# Antibody Fv substitutions against a PC4 domain protein

The target was a transcriptional coactivator p15 (PC4) C-terminal domain-containing protein from Eubacteriales.

Target sequence: MSSFWDSEELLGKLPKNSREEIHIKQVVKNGKEYLDIRTFWYDPADDTYKPSQKGVTIPFEVIAELKSIIQNIKE

Starting Fv, with heavy (HC) and light (LC) chains each numbered sequentially: VH: EVQLQQSGPELVKPGASVKISCKASGYTFTRHIMNWVKQSPEKSLEWIGEMIPVDVEPTYNQNFKAKATLTVDQSSSTAYMQLKSLTSEDSAVYYCARDADVRTLRGVFLFDVWGTGTTVTVSS VL: DIQMTQSPASLSASVGATVTITCRTSENIDKQLAWYQQRQGKSPQLLVYAASKLLDGVPSRFSGSGSGTQYSLKINSLQSEDVARYYCQHYKDDPPTFGGGTQLEIK

The predicted pose of the binder on its target:
């Protein structure tokens, strides 16, 4: 099955609501690596989650800074 | 205990607007899509629309696009429906109802918890 | 929109009887059918989903069945607390639609 990304690795899934999840993937497109954080919606037609247009694709060049920023989350 | 508490009955004049509230408790408000349903003697139960609370993203039944506006206040865990340009055909009981989580019940538009109902009466 | 035809509109039966409510759909809904119970003065409550699966806490005297365009809710050993209005609803696609309801009474 073809996909938009040349390759992808699912890092994790987070619940969002009763119909949607957030999928976090490390992906490659045209030789460049990205972190993709995207809403996936449940499709009852085939009992799968499909990607939505709601997401961000973060260039891998800034991942170290992203990790540092995330460490500052106050829970 | 999961509860959806709705605002009390409304007696309104034709042409007016009304705003119905639905306060959620006993679960994380943003984890369930919220729906609205009209119950009338003439047309039984009719789905009005749904709201994705975290995105503040409504989707409407075409028959209600000109009638209803759905909003949310996440900080108070409350969903709202405004009905405008009221006529006698809008006299009904209105329910909020949340979608069941698809990870528990496989399906979309399965309403596992319903609000207490709000009677709207449009006087002639 | 998918049309939902529910029958009978009302029925009356004795405690202990078996009753059946039917729901016909204008197109195949692939068992994506729910049944709701609404007691007088109360909100609807989900009883059955996927045509035949009971929610937890629903008495086993309730059963749902059907496929394609024809579905049924059956109540065995009818109890006085089963007096309510029952609705079928498809959730195959947007918009979901409901049957006209069936009022169940004890005679």
């Amino acid at each position: 099955m073809s996909s938009f990304w040349d390759s992808e690795e699912l890092l994790g899934k987070l619940p969002k609501n009763s119909r949607e999840e957030i999928h976090i993937k490390q992906v490659v497109k045209n030789g460049k690596e990205y972190l993709d954080i995207r809403t996936f919606w449940y499709d009852p037609a085939d009992d799968t989650y499909k990607p939505s247009q709601k997401g961000v694709t973060i260039p891998f060049e800034v991942i170290a800074e992203l990790k540092s920023i995330i460490q500052n989350i106050k829970e | 205990e999961v509860q959806l508490q709705q605002s009390g009955p409304e007696l309104v004049k034709p042409g007016a607007s009304v705003k119905i509230s639905c306060k959620a408790s006993g679960y994380t408000f943003t984890r369930h899509i919220m729906n609205w349903v009209k119950q009338s003697p003439e047309k039984s139960l009719e789905w009005i629309g749904e709201m994705i609370p975290v995105d503040v993203e409504p989707t409407y039944n075409q028959n209600f696009k000109a009638k209803a506006t759905l909003t949310v206040d996440q900080s108070s865990s409350t969903a709202y429906m405004q009905l405008k340009s009221l006529t006698s055909e809008d006299s009904a009981v209105y329910y909020c109802a949340r979608d069941a989580d698809v990870r528990t019940l496989r399906g979309v538009f399965l309403f596992d918890v319903w609000g207490t109902g709000t009677t709207v009466t449009v006087s002639s | 929109d998918i049309q939902m035809t529910q029958s009978p509109a009302s029925l009356s039966a004795s405690v202990g009887a078996t009753v059946t409510i039917t729901c016909r759909t204008s197109e195949n809904i692939d068992k994506q059918l729910a049944w709701y119970q609404q007691r007088q003065g109360k909100s609807p409550q989900l009883l059955v989903y996927a045509a035949s699966k009971l929610l937890d806490g629903v008495p086993s005297r309730f059963s749902g069945s059907g496929s394609g365009t024809q579905y049924s809710l059956k109540i065995n050993s009818l109890q006085s607390e089963d007096v309510a209005r029952y609705y079928c609803q498809h959730y195959k696609d947007d918009p979901p639609t409901f049957g006209g309801g069936t009022q169940l009474e004890i005679k």

All structures and effects on binding described here were computed predictions, not laboratory measurements.

## HC Ile52→Leu, HC Val108→Pro and LC Asp30→Lys

With these substitutions in place, the binder was predicted to fall far short of the starting design, which remained the current lead. No reliable pose emerged. HC Val108 in CDR-H3 had packed against target Arg19, Tyr42 and Pro44, whereas HC Ile52 only grazed the target and LC Asp30 made no steady contact. Proline may have distorted the loop, although its effect was not isolated.

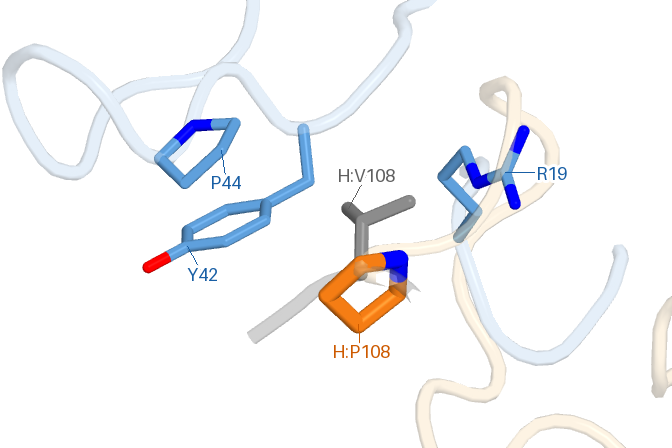
HC Val108→Pro overlaid on the earlier pose near target Arg19, Tyr42 and Pro44, with the old side chain gray, the new one orange and target residues blue. Throughout, dashed lines are the polar contacts of just the one model drawn; the text goes by what most predictions agree on, which may be fewer bonds.

## HC Ile52→Ala, HC Asp101→Ser and HC Arg106→Lys

Against the current lead, this candidate was predicted to be far worse, and it could not be placed with confidence. In CDR-H3, HC Asp101 had rested on target Ser18, while HC Arg106 lay against target Tyr42 and paired with Asp47. Lysine keeps the charge but lacks arginine's flat guanidinium group, one possible source of the loss.

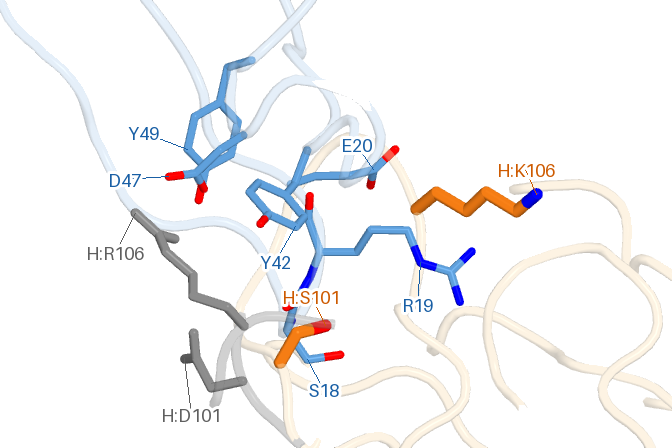
HC Arg106→Lys and Asp101→Ser overlaid on the earlier pose near target Ser18, Tyr42 and Asp47.

## HC Asp55→Glu and HC Asp99→Glu

The predicted effect of lengthening these acids was binding neither stronger nor weaker, and the lead stood. HC Glu99 in CDR-H3 kept the salt bridge to target Arg19 and added hydrogen bonding and packing with Ser18. HC Glu55 in CDR-H2 held target Lys16 but lost Lys54, so gain and loss may have cancelled.

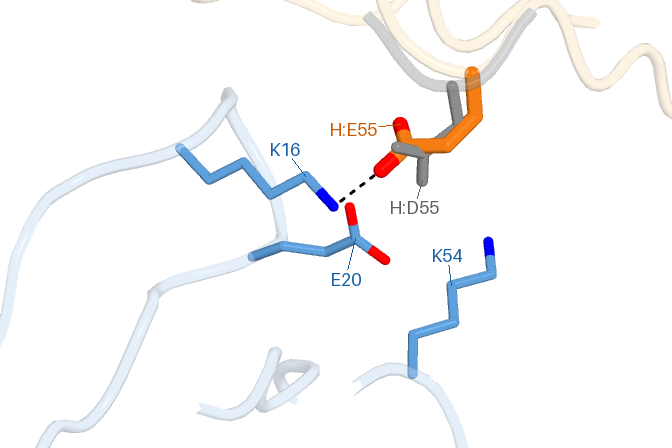
HC Asp55→Glu beside target Lys16, Glu20 and Lys54.

## HC Asp99→Glu and LC Asp93→Asn

Owing to this pair, the modelled interaction was reinforced, and the candidate became the current lead. HC Glu99 again reached target Ser18 while retaining Arg19, plausibly through its extra methylene group. LC position 93 in CDR-L3 made no steady contact before or after. The contacts pointed to the glutamate, though neither substitution was tried alone.

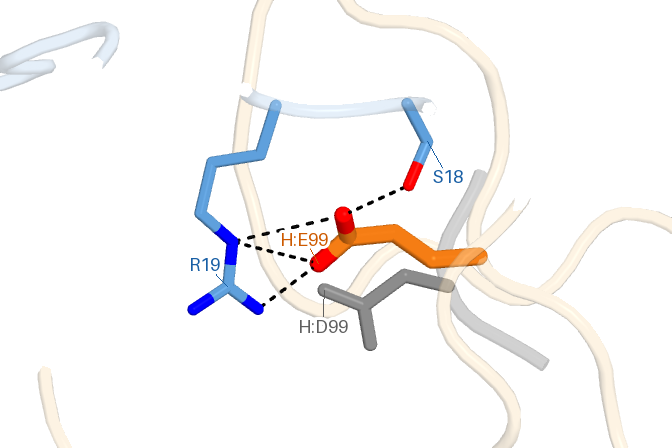
HC Asp99→Glu beside target Ser18 and Arg19.

## HC Ile52→Tyr and HC Asp55→Glu

Swapped into the current lead, these CDR-H2 substitutions left predicted binding about the same and were not kept. Where HC Ile52 had brushed target Asn17 and Glu20, tyrosine hydrogen-bonded to Arg19 and packed against Arg19 and Glu20. HC Glu55 retained the salt bridges to target Lys16 and Lys54, still near the like-charged Glu20. The added contacts brought no evident net benefit.

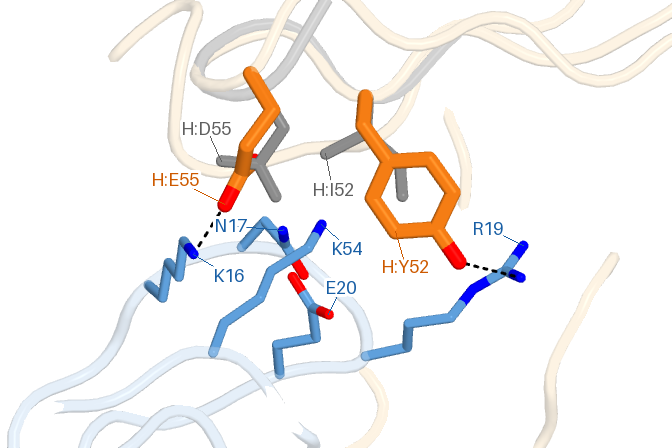
HC Asp55→Glu and Ile52→Tyr among target Lys16, Arg19, Glu20 and Lys54.

## HC Glu50→Trp, HC Glu99→Gln and HC Ala100→His

With this set in place, the binder was expected to underperform the current lead severely, and its pose was uncertain. HC Glu50 in CDR-H2 and HC Glu99 had formed salt bridges with target Arg19, so neutralizing them probably left that arginine poorly compensated. Histidine also added bulk where HC Ala100 had skimmed target Ser18.

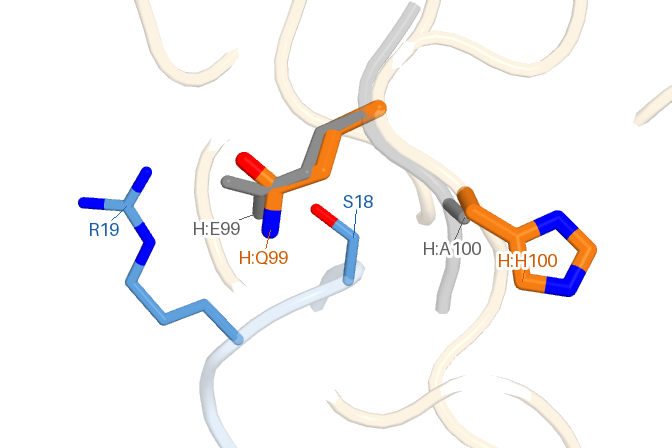
HC Glu99→Gln and Ala100→His overlaid on the earlier pose near target Ser18 and Arg19.

## HC Ile52→Phe, HC Glu99→Ala and HC Val108→Tyr

Compared with the current lead, this candidate was computed to be far worse, with no dependable pose. Alanine could not supply the bonds that HC Glu99 had made to target Ser18 and Arg19. Tyrosine may also have crowded the site of HC Val108 against target Arg19, Tyr42 and Pro44. The phenylalanine's share was unclear.

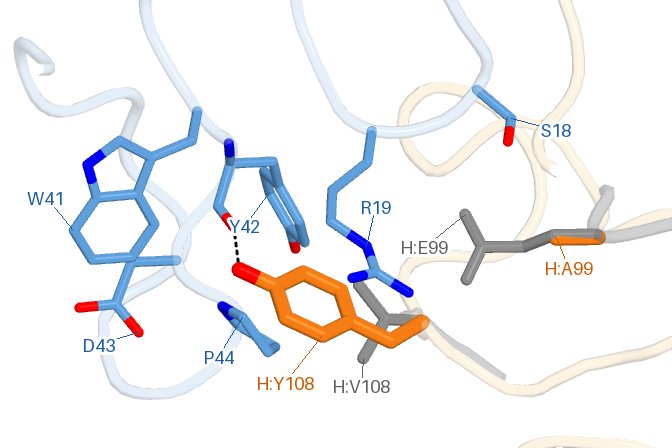
HC Val108→Tyr and Glu99→Ala with target Ser18, Arg19, Tyr42 and Pro44.

## HC Ile52→Tyr, HC Val54→Leu and LC Lys53→Thr

The expected effect of these substitutions was stronger binding, and all were carried forward. HC Tyr52 replaced a glancing contact with a hydrogen bond to target Arg19 and packing against Glu20. HC Leu54 reached target Lys16, which the shorter valine had not steadily touched in the preceding lead. LC position 53 in CDR-L2 stayed out of contact. A closer CDR-H2 fit apparently outweighed the loss of HC Val102 packing against target Ser18 and Arg19.

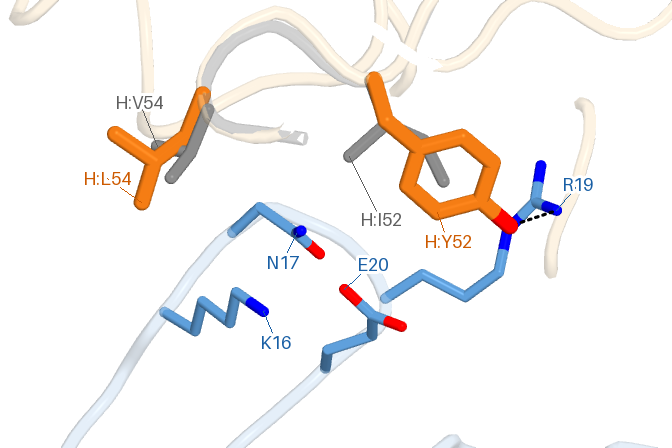
HC Ile52→Tyr and Val54→Leu beside target Lys16, Asn17, Arg19 and Glu20.

## HC Asp55→Glu and LC Tyr91→Arg

These substitutions together undermined the predicted interaction, and the lead was retained. HC Glu55 kept target Lys16 but lost Lys54, and neighboring HC Leu54 slipped off target Lys16, suggesting that the longer acid fitted this loop less well. LC Arg91 in CDR-L3 only grazed target Pro44, while the tyrosine had made no steady contact.

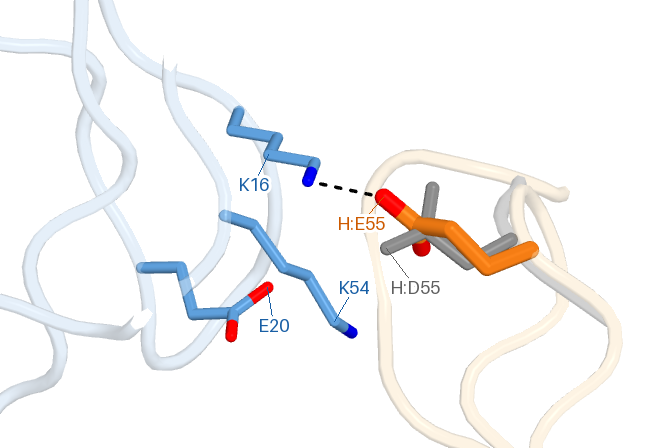
HC Asp55→Glu with target Lys16, Glu20 and Lys54.

## HC Asp55→Glu, LC Tyr91→Arg and LC Pro96→Phe

Introduced into the current lead, this combination greatly impaired predicted binding. HC Glu55 kept its salt bridges, but HC Glu57 lost target Lys54 and HC Leu54 lost target Lys16. New CDR-H3 contacts with target Arg19, Tyr42 and Tyr49 did not compensate. LC Phe96, the only difference from the previous candidate, made no steady contact and presumably acted indirectly, perhaps by shifting LC Arg91, which now lay near the like-charged target Arg19.

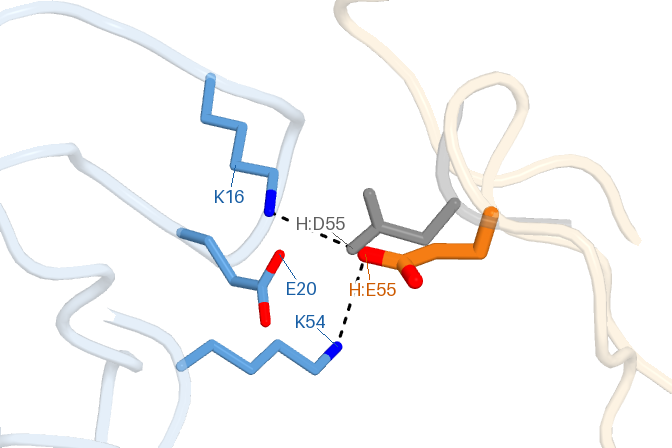
HC Asp55→Glu near target Lys16, Glu20 and Lys54.

## HC Thr30→Gln, HC Arg31→His and HC Asp101→His

Carrying these substitutions, the binder was predicted to trail the current lead by a wide margin. In CDR-H1, HC position 30 remained peripheral, and HC His31 kept the backbone hydrogen bond to target Ser18 but lost arginine's packing against Pro15. HC His101 pressed onto target Ser18, while HC Glu99 lost its packing there and HC Arg103 released target Pro15 and the Asn17 backbone. The new ring may have displaced more useful neighbors.

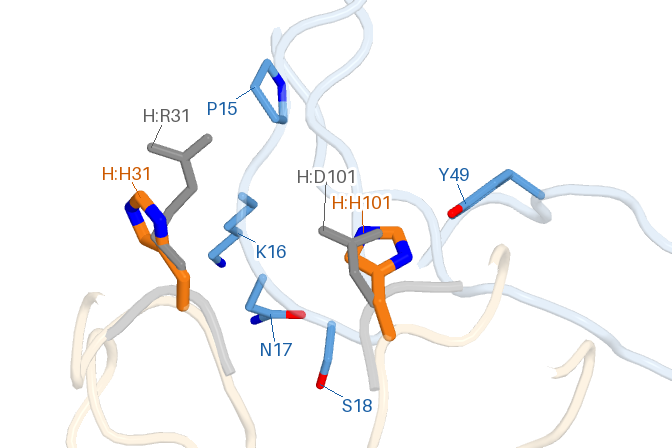
HC Arg31→His and Asp101→His with target Pro15, Asn17 and Ser18.

## HC Leu105→Ile, LC Tyr91→Arg and LC Pro95→Ile

Set against the current lead, this candidate was predicted to be better and replaced it. HC position 105 and LC position 95 made no steady contact in either form, and LC Arg91 merely brushed target Pro44. The unchanged HC Phe109 gained packing against target Arg19, hinting that CDR-H3 and CDR-L3 had settled differently. Direct contacts explained little, and LC Arg91 had also appeared in poorer candidates.

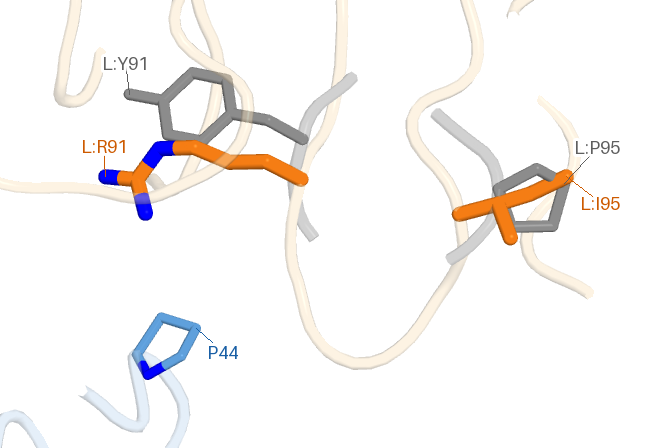
LC Tyr91→Arg and Pro95→Ile with target Pro44.

## HC Ile33→Leu, HC Asp101→Thr and HC Phe109→Leu

The computed effect of this set was much weaker binding than the current lead's. Each new residue gained packing: HC Leu33 in CDR-H1 with target Asn17, HC Thr101 with target Ser18, and HC Leu109 with target Pro44. However, HC Tyr52 moved from target Arg19 and Glu20 to Lys16 and Asn17, and HC Asp55 lost its salt bridge to target Lys16. Extra packing seemed a poor exchange for those polar bonds.

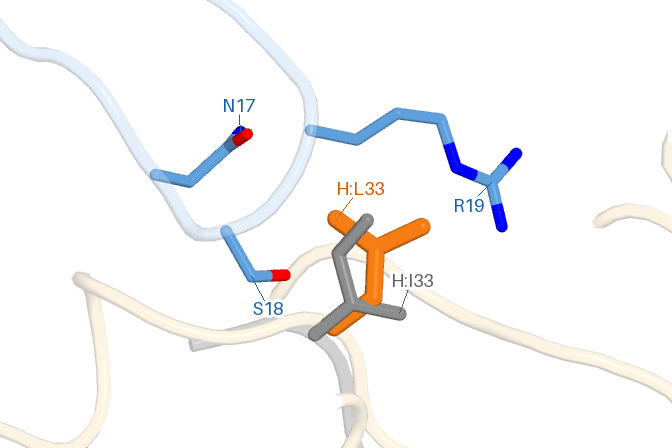
HC Ile33→Leu beside target Asn17, Ser18 and Arg19.

## HC Asp55→Asn, HC Gly107→Lys and HC Val108→Glu

Because of these substitutions, the modelled interaction was severely undermined, and no pose was trustworthy. Asparagine removed the charge that had paired with target Lys16 and Lys54. Lysine added bulk where HC Gly107 had skimmed target Tyr42, and glutamate put a charge where HC Val108 had offered nonpolar packing. Any of these could have contributed.

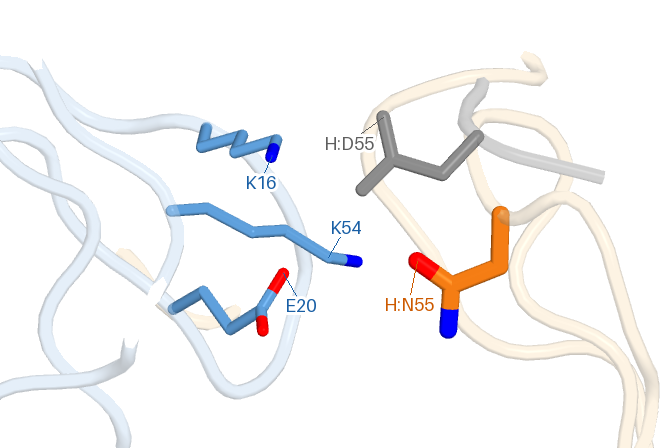
HC Asp55→Asn overlaid on the earlier pose near target Lys16, Glu20 and Lys54.

## HC Arg31→Gln and HC Leu54→Trp

Swapped into the current lead, this pair sharply impaired predicted binding. HC Gln31 gave up target Pro15 for added contacts along Lys16, Asn17 and Ser18, while HC Trp54 left target Lys16 for Asn17 and Arg19. HC Ile33 lost its hydrogen bond to target Ser18, HC Tyr52 its packing against target Glu20, and HC Asp55 its salt bridge to target Lys16. The large indole may have forced this rearrangement.

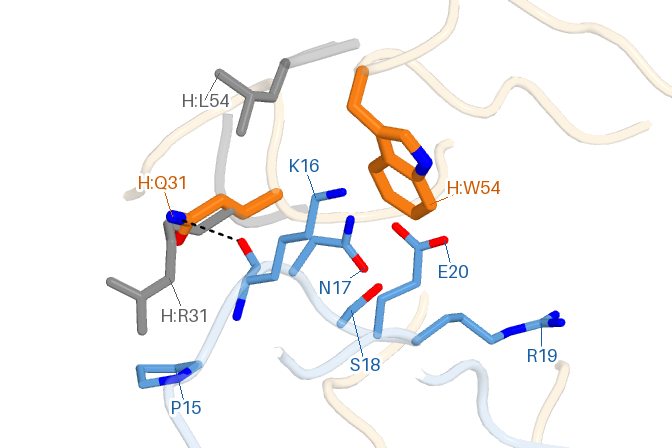
HC Arg31→Gln and Leu54→Trp along target Pro15 through Glu20.

## HC Arg103→Ile and HC Phe109→Leu

With these CDR-H3 substitutions in place, the binder was predicted to underperform the current lead. HC Arg103 had packed against target Pro15, hydrogen-bonded to the Asn17 and Glu20 backbones and paired with Glu21. Isoleucine, short and nonpolar, only grazed target Glu21 and Tyr49. HC Leu109 kept target Arg19 and added Pro44, but HC Val108 lost its packing and LC Arg91 approached the positive charge of target Arg19.

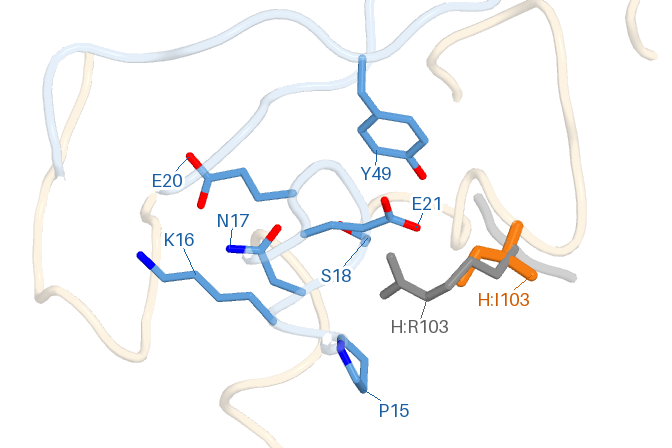
HC Arg103→Ile with target Pro15, Asn17, Glu20, Glu21 and Tyr49.

## HC Arg103→Leu and HC Phe109→Ser

Relative to the current lead, this candidate was computed to be worse and was not kept. Leucine likewise could not reproduce the polar network of HC Arg103. Small HC Ser109 scarcely reached target Arg19, and LC Arg91 again lay near that like charge. Losing HC Arg103 was a plausible common cause, but both candidates also lacked HC Phe109.

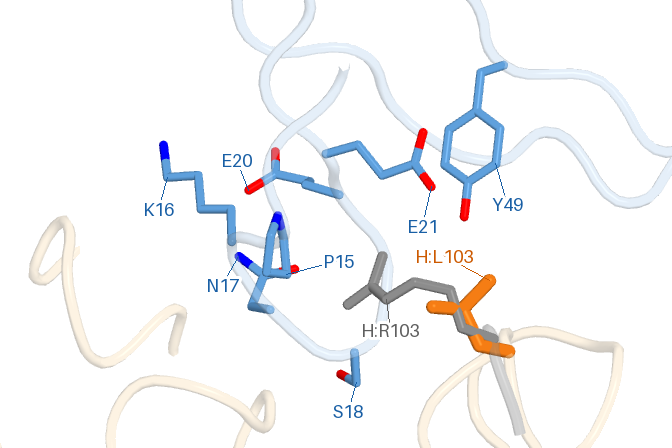
HC Arg103→Leu with target Pro15, Asn17, Glu20, Glu21 and Tyr49.

## The final design and what the target favored

The best design combined HC Ile52→Tyr, Val54→Leu, Asp99→Glu and Leu105→Ile with LC Lys53→Thr, Tyr91→Arg, Asp93→Asn and Pro95→Ile. It was predicted to be far better than the start, with moderate confidence in its interface.

Final sequence: VH: EVQLQQSGPELVKPGASVKISCKASGYTFTRHIMNWVKQSPEKSLEWIGEMYPLDVEPTYNQNFKAKATLTVDQSSSTAYMQLKSLTSEDSAVYYCAREADVRTIRGVFLFDVWGTGTTVTVSS VL: DIQMTQSPASLSASVGATVTITCRTSENIDKQLAWYQQRQGKSPQLLVYAASTLLDGVPSRFSGSGSGTQYSLKINSLQSEDVARYYCQHRKNDIPTFGGGTQLEIK

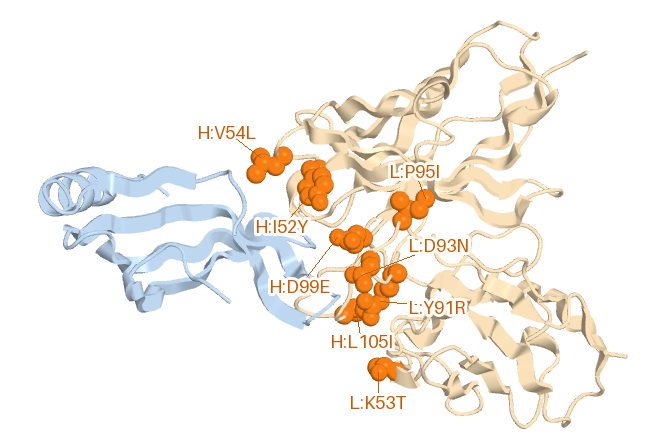
The final complex, with the target pale blue, the binder pale orange and side chains that differ from the start as orange spheres.

The predictions favored a heavy chain wrapped around the target's Ser18–Arg19 loop. Target Arg19 was met by acids at HC 50 and 99, a hydrogen-bonding tyrosine at HC 52, and nonpolar packing from HC Ile33, Val108 and Phe109. Target Ser18 bonded to HC Glu99 and the backbones of HC 31, 33 and 102.

Around that center, the favored designs matched charges: HC Asp55 and Glu57 faced the target's Lys16 and Lys54 patch, with HC Leu54 packed alongside, while arginines at HC 103 and 106 met target Glu21 and Asp47. Any light-chain benefit appeared indirect.

Although substitutions always came in groups, the predictions argued against removing these charges, placing proline, an aromatic ring or an acid at HC 108, and adding packing at the expense of established salt bridges and hydrogen bonds.